Side-chain replacements in a minibinder against a bacterial secreted and surface protein

The starting design is a helical minibinder of 78 residues that finds no well-defined position on its target, a bacterial secreted and surface protein, or possibly one domain of it. All structures and binding effects described here are computed, and none has been measured.

Target sequence: MRTLTKSLLTASILGLGTAASAQMAEIQNGEALSADATIAENAMQVQNFSTLVAAVQAAGLAEDLMGPGPFTVFAPTDEAFARLPEGTLDNLLLPENAASLETLLRAHVVPGYIGAAEIEAGLDGAMPTGGETTLQMLDDRLYARTLTAGENIYFEENGDAIEIAAEVESADQVISPEARIIATDIMSSNGVIHVIDGVLMPQM

Starting design: SDEVKEKVRELRKELRDALEEVIAALKERREGNPIIENLYDNAKSIFDELEAGGFNTVTDLRLALGKVKLLALFLERQ

Predicted structure:
């Protein structure tokens, strides 16, 4: 039951504090976002996705993300990329590392549609719905399979925030969070974008 | 180093050439299309920064070039 309707959407924008509010303003300022535009077109509109857009092109994924989908993209901001260890991004952008960059980026993309409402419902204990098996539950852990074979995105609620990771800690099934979702449901013609404040690092 | 400086010059030329092509194509298409208008403004901003002496590392240039190449791909598919 939605007792407090201002949970994810309002909390994603208003409840995340000053730094997260500044990132939201950058995403919305000067952008012409449209549900009729593809994920790639909407991502190009957002100044705060400059690193993501360049990486997608360098990895050779641009045409895939302009395709029919549907896709759910967990998109790191430029600040999220800046949190990577020094030299990491420089190395990933080397032409000889394009395959590693592709593997990393595909781990941020889920084949299928996952809206914020579906994530919230799964975290509240509702069974994942829909004929598509994009959002799944195993051992009380909500997850989705990514375009990188064998790699998943795991979800956990922490207060008003939704935390995500590419890995699950130990037998207690607590994720080791790598990012928080800071904006949701940027609708596109071939899917949806959720904005995250960290880069997911699939297995070494 | 001299190797890095040479790579920067090479990438700056590549970026300028790509920007000139993309800006011209966006300019033709922008009237009445807010998506194209914003993309034009973004490309023009990159061009103006380049002309002002910006983009002085290989990483900055690769990031800028990636954005511009994605714009080119988008325009090709239109």
């Amino acid at each position: 039951m939605r007792t407090l309707t201002k949970s994810l959407l309002t909390a994603s924008i208003l409840g995340l504090g000053t730094a997260a509010s500044a990132q939201m303003a950058e995403i919305q300022n000067g952008e012409a976002l449209s549900a009729d535009a593809t994920i790639a077109e909407n991502a190009m509109q957002v100044q705060n996705f400059s690193t993501l857009v360049a990486a997608v092109q360098a990895a050779g994924l641009a045409e895939d993300l302009m395709g029919p989908g549907p896709f759910t993209v967990f998109a790191p901001t430029d600040e999220a990329f800046a949190r990577l260890p020094e030299g990491t991004l420089d190395n990933l952008l080397l032409p000889e590392n394009a395959a590693s960059l592709e593997t990393l980026l595909r781990a941020h993309v889920v084949p299928g549609y996952i809206g914020a409402a579906e994530i919230e419902a799964g975290l509240d204990g509702a069974m994942p719905t829909g004929g598509e098996t994009t959002l799944q539950m195993l051992d009380d852990r909500l997850y989705a399979r990514t375009l990188t074979a064998g790699e998943n995105i795991y979800f956990e609620e922490n207060g008003d925030a939704i935390e995500i990771a590419a890995e699950v800690e130990s037998a207690d099934q607590v994720i080791s969070p790598e990012a928080r979702i800071i904006a949701t449901d940027i609708m596109s013609s071939n899917g949806v974008i959720h904005v995250i404040d960290g880069v997911l690092m699939p297995q070494m | 180093s001299d190797e890095v400086k040479e790579k920067v010059r090479e990438l700056r030329k590549e970026l300028r050439d790509a920007l000139e092509e993309v800006i011209a194509a966006l300019k033709e298409r922008r009237e009445g299309n807010p998506i194209i208008e914003n993309l034009y403004d973004n490309a023009k901003s990159i061009f103006d920064e380049l002309e002002a002496g910006g983009f002085n590392t290989v990483t900055d240039l690769r990031l800028a070039l990636g954005k511009v190449k994605l714009l080119a791909l988008f325009l090709e598919r239109q």

1. The first candidate makes K67D and R77W in the binder's third helix, where neither original residue has assignable contacts. It underperforms the starting design in silico. Its placement is also uncertain, so contacts cannot explain the loss.

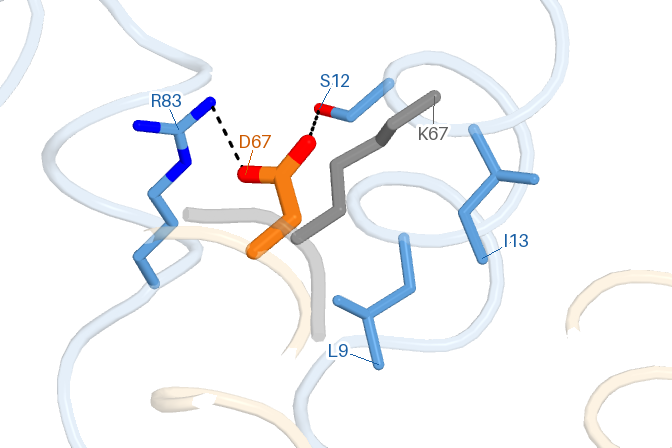
K67D near target L9, S12, I13 and R83, with the old binder laid onto the new pose (old side chain gray, new orange, target residues blue). Each close-up shows one of several predicted models, with close polar atoms joined by dashes; the text goes by what most predictions agree on, which may be fewer bonds.

2. K67H and L70W alter the same helix, again at positions without known partners. The pair is predicted to bind worse. No dependable pose emerges to suggest why, and the starting design remains the current lead.

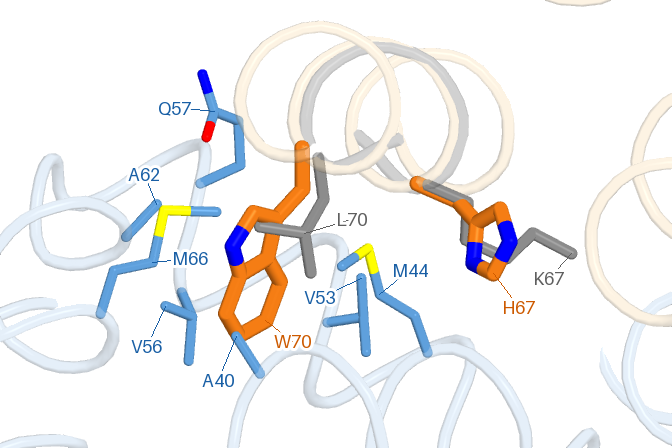
L70W and K67H near target M44, V53 and M66, with the old binder laid onto the new pose.

3. I35Q replaces a second-helix isoleucine whose contacts are undefined. It is computed to be favorable and enters the current lead. The binder now has a defined pose: Q35 rests on target A32 and hydrogen-bonds to that residue's backbone, while its own backbone bonds to target Q45. These polar links may help position the helix.

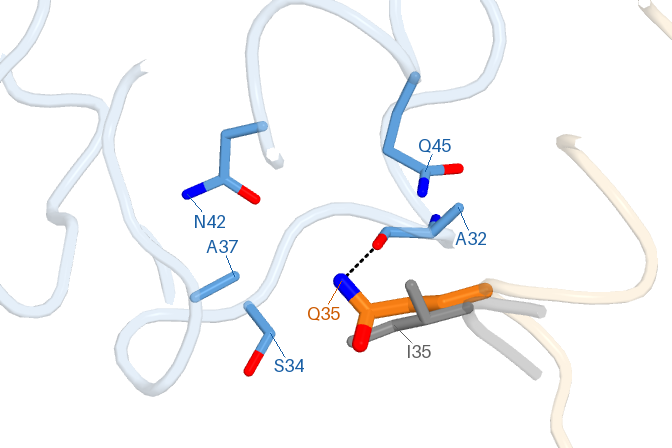
I35Q beside target A32, S34 and Q45.

4. L63I and L70I change two third-helix leucines, the first lying against target T51, A54 and L93, the second against target M44, V53 and A62. The candidate scores far below the current lead. Its pose becomes uncertain, perhaps because branching next to the backbone fits poorly at one or both sites.

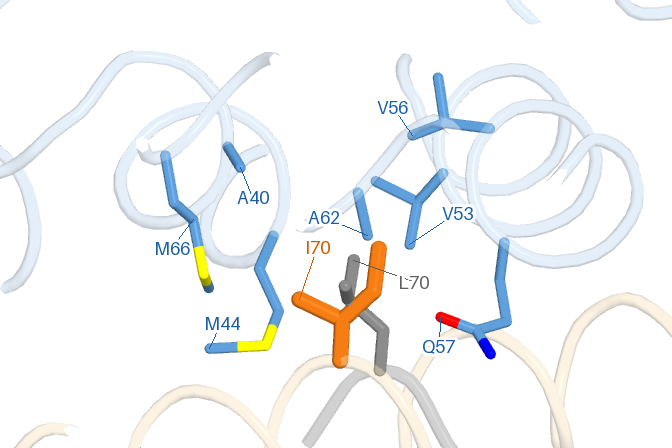
L70I among target M44, V53 and A62.

5. R62V shortens a third-helix residue that leans on target P95. It is predicted to be tolerated, with essentially no change, and is not carried forward. V62 only grazes target L93. Binder K67 loses its hydrogen bond to target S50, and binder R77 its salt bridge to target E63, suggesting that neither link is decisive.

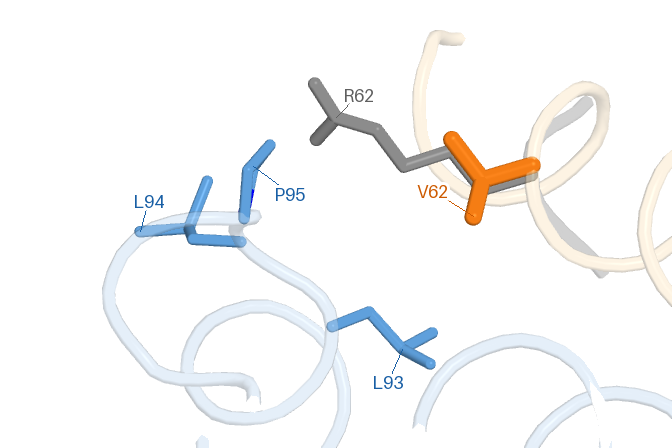
R62V beside target L93, L94 and P95.

6. Q35M, K67I and L73A come together. On the target, Q35 bonds to A32 and Q45, K67 bonds to S50 and touches V53, and third-helix L73 meets E63 and M66. The combination is predicted to be highly damaging. No reliable pose remains; removing two hydrogen-bonding side chains may contribute, but the effects cannot be separated here.

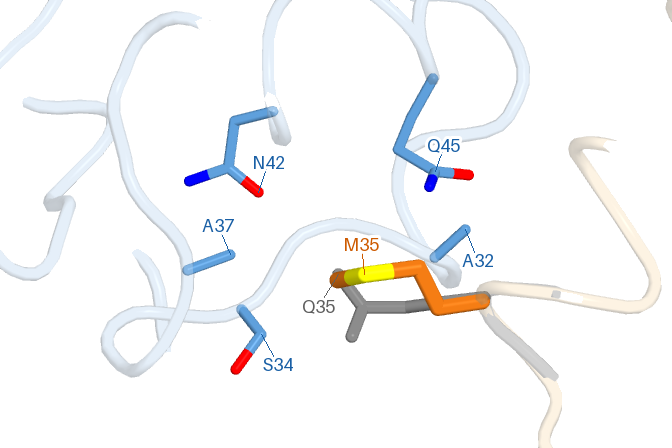
Q35M near target A32 and Q45, with the variant laid onto the earlier design's pose.

7. N38G removes a second-helix side chain that touches target N29 and A32 and hydrogen-bonds to target Q45, while T59I replaces a third-helix threonine bonded to target D90. The candidate is predicted to bind worse. G38 hardly reaches the target, and I59 contacts target D90 and L93 without a hydrogen bond. A new bond from binder N42 to the backbone of target M44 apparently fails to compensate, and glycine may also loosen the helix.

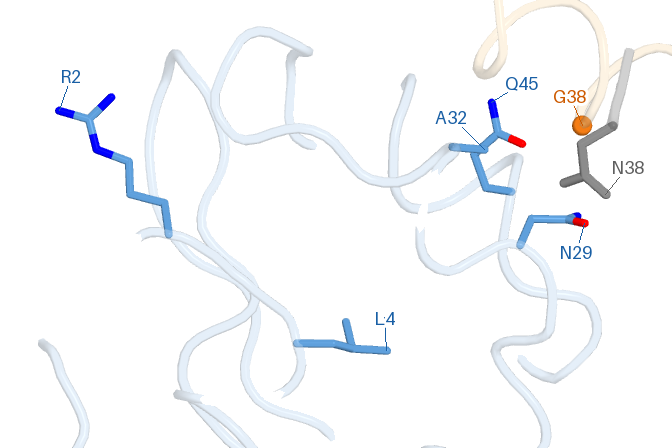
N38G near target N29, A32 and Q45.

8. D41Y and T59Y put tyrosines in place of a second-helix aspartate that forms a salt bridge with target R2 and the threonine bonded to target D90. This candidate underperforms by a wide margin in silico. Its placement is unresolved, plausibly because the bulky rings cannot reproduce those polar pairings.

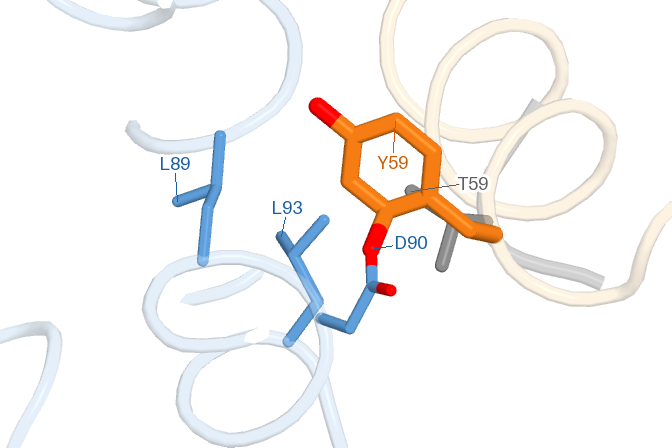
T59Y beside target L89, D90 and L93.

9. F74R acts alone on a third-helix ring that lies against target E41 and M44. It is computed to be strongly unfavorable, and the binder loses its defined pose. Although arginine could in principle pair with the glutamate, the site seems to need aromatic packing more than a complementary charge.

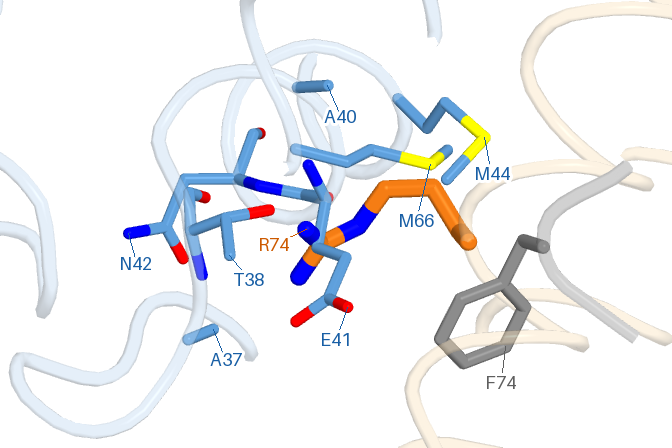
F74R near target E41 and M44, with the variant laid onto the earlier design's pose.

10. L73A, now by itself, trims the leucine touching target E63 and M66. The candidate scores above the current lead and succeeds it. A73 makes no persistent target contact, so the contacts leave the gain unexplained. The result does point to Q35M, K67I or both as the likelier trouble in candidate 6.

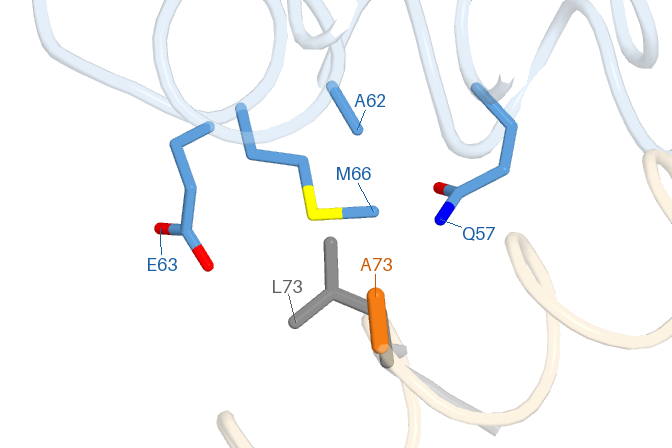
L73A facing target E63 and M66.

11. L70F and F74Y change the leucine on target M44, V53 and A62 and the phenylalanine on target E41 and M44. Together they are predicted to be advantageous, and both are kept. F70 retains the leucine's partners and adds target A40, V56, Q57 and M66, while Y74 preserves its packing and hydrogen-bonds to target E41. Binder K67 slips off target V53. Fuller coverage of this largely hydrophobic patch, the new bond, or both could account for the gain.

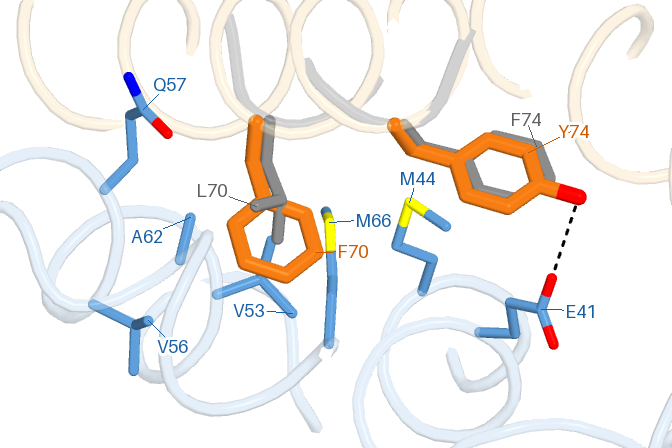
L70F and F74Y against target E41, M44, V53, V56 and M66.

12. Q35I and A73L restore two starting residues, at a point where Q35 contacts target A32 and Q45 and A73 just brushes target Q57 and M66. The candidate outperforms the current lead in silico and takes its place. I35 shifts to target E41 and L73 covers target A62, E63 and M66, although binder N38 and L39 each lose a contact with target Q45. Since the opposite replacements were favorable earlier, these positions may depend on their surroundings, which now include F70 and Y74.

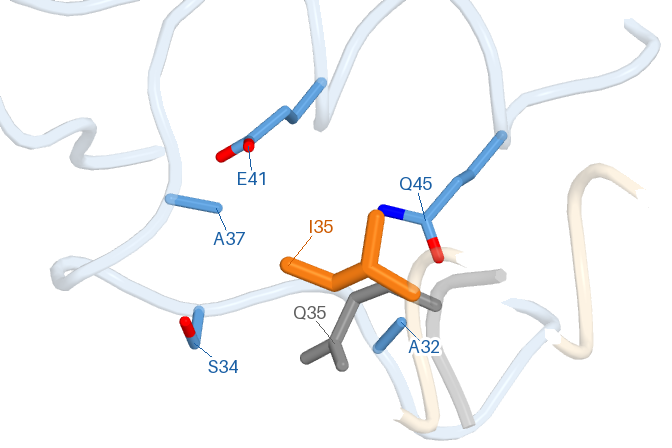
Q35I near target A32, E41 and Q45.

13. R62S, F70L and L73F alter an arginine skimming target L93, L94 and P95, the ring in the hydrophobic patch, and the leucine on target A62, E63 and M66. The set is predicted to bind far worse. S62 has no lasting contact, L70 gives up target A40, V56 and M66, and F73 merely keeps the leucine's partners. Binder Y74 gains target M66 as binder I35 leaves target E41. Poorer filling at position 70 is a plausible cause, though it is not isolated.

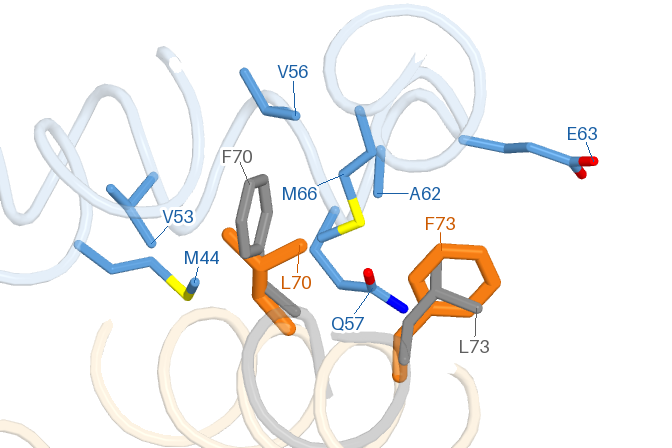
F70L and L73F among target M44, V56, E63 and M66.

14. I35K, L71Y and L73I replace the isoleucine on target E41, a third-helix leucine on target M44, and the leucine on target A62, E63 and M66. This candidate is predicted to bind better and becomes the current lead. K35 lies along target A32 and Q45, bonding to the latter through its own backbone, and binder N38 regains its bond to the backbone of target Q45. Y71 stays on target M44, and I73 on target E63 and M66. Renewed anchoring of the second helix may help, but no single replacement can take the credit.

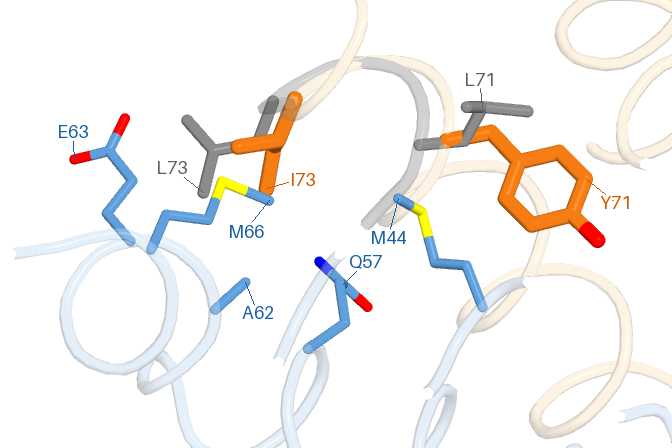
L73I and L71Y beside target M44, E63 and M66.

15. L39A shrinks a second-helix leucine resting on target M44. It is computed to be unfavorable. A39 scarcely reaches the methionine, binder K35 and F70 lose target A32 and V56 respectively, and binder E76 comes near the like-charged target E63. Binder I73 picks up target A62, but the leucine's bulk probably helps seat the wider interface.

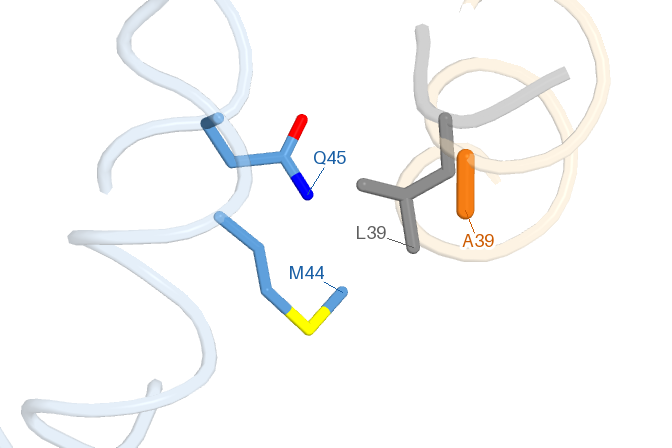
L39A beside target M44 and Q45.

16. G66Y and F70E change a third-helix glycine in light contact with target A54 and Q57 and the ring spanning the hydrophobic patch. The candidate scores far below the current lead and cannot be placed reliably. Burying a carboxylate is likely costly, and tyrosine may not fit where glycine sat.

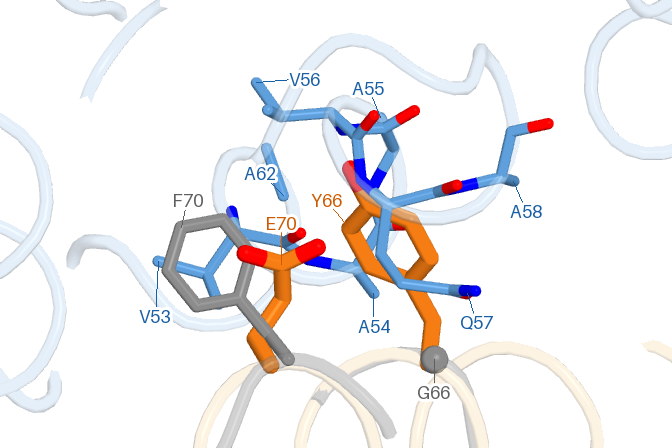
F70E and G66Y near target V53, A54 and Q57, with the variant laid onto the earlier design's pose.

Candidate 14 is the best design overall. It differs from the start by I35K, L70F, L71Y, L73I and F74Y, has a well-defined modelled interface, and is predicted to bind far better.

Final design: SDEVKEKVRELRKELRDALEEVIAALKERREGNPKIENLYDNAKSIFDELEAGGFNTVTDLRLALGKVKFYAIYLERQ

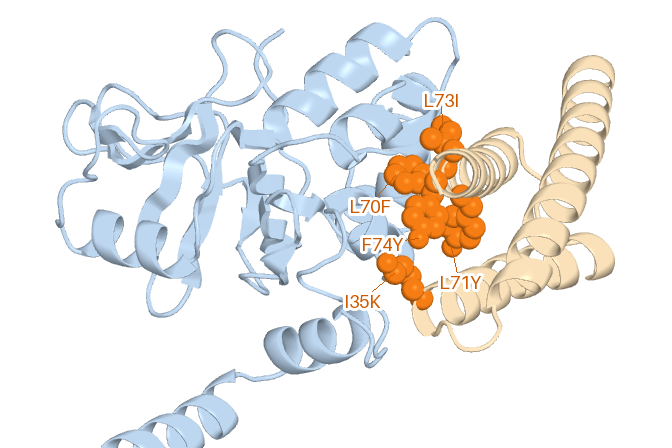
The final complex, with the target pale blue, the binder pale orange and side chains that differ from the start as orange spheres.

Against this target, the predictions favor a hydrophobic center with a polar rim. At the center, phenylalanine at binder position 70 fills the patch around target M44, V53, V56 and M66, and an aromatic residue at 74 covers target E41 and M44, with tyrosine adding a hydrogen bond. Binder L39 and Y71 also meet target M44, and binder L63 extends the packing to target T51, A54 and L93. At the rim, the favored designs keep hydrogen-bonding side chains at binder N38, T59 and K67, facing target Q45, D90 and S50 respectively. Binder positions 35 and 73 vary with context, with lysine and isoleucine in the best combination, and position 62 tolerates valine.

The clearest things to avoid in the binder are arginine at 74 and alanine at 39. On evidence from combined replacements only, the predictions also disfavor a charged or smaller residue at 70, isoleucine at 63, a bulky residue at 66, and loss of the polar pairings at 38, 41 and 59.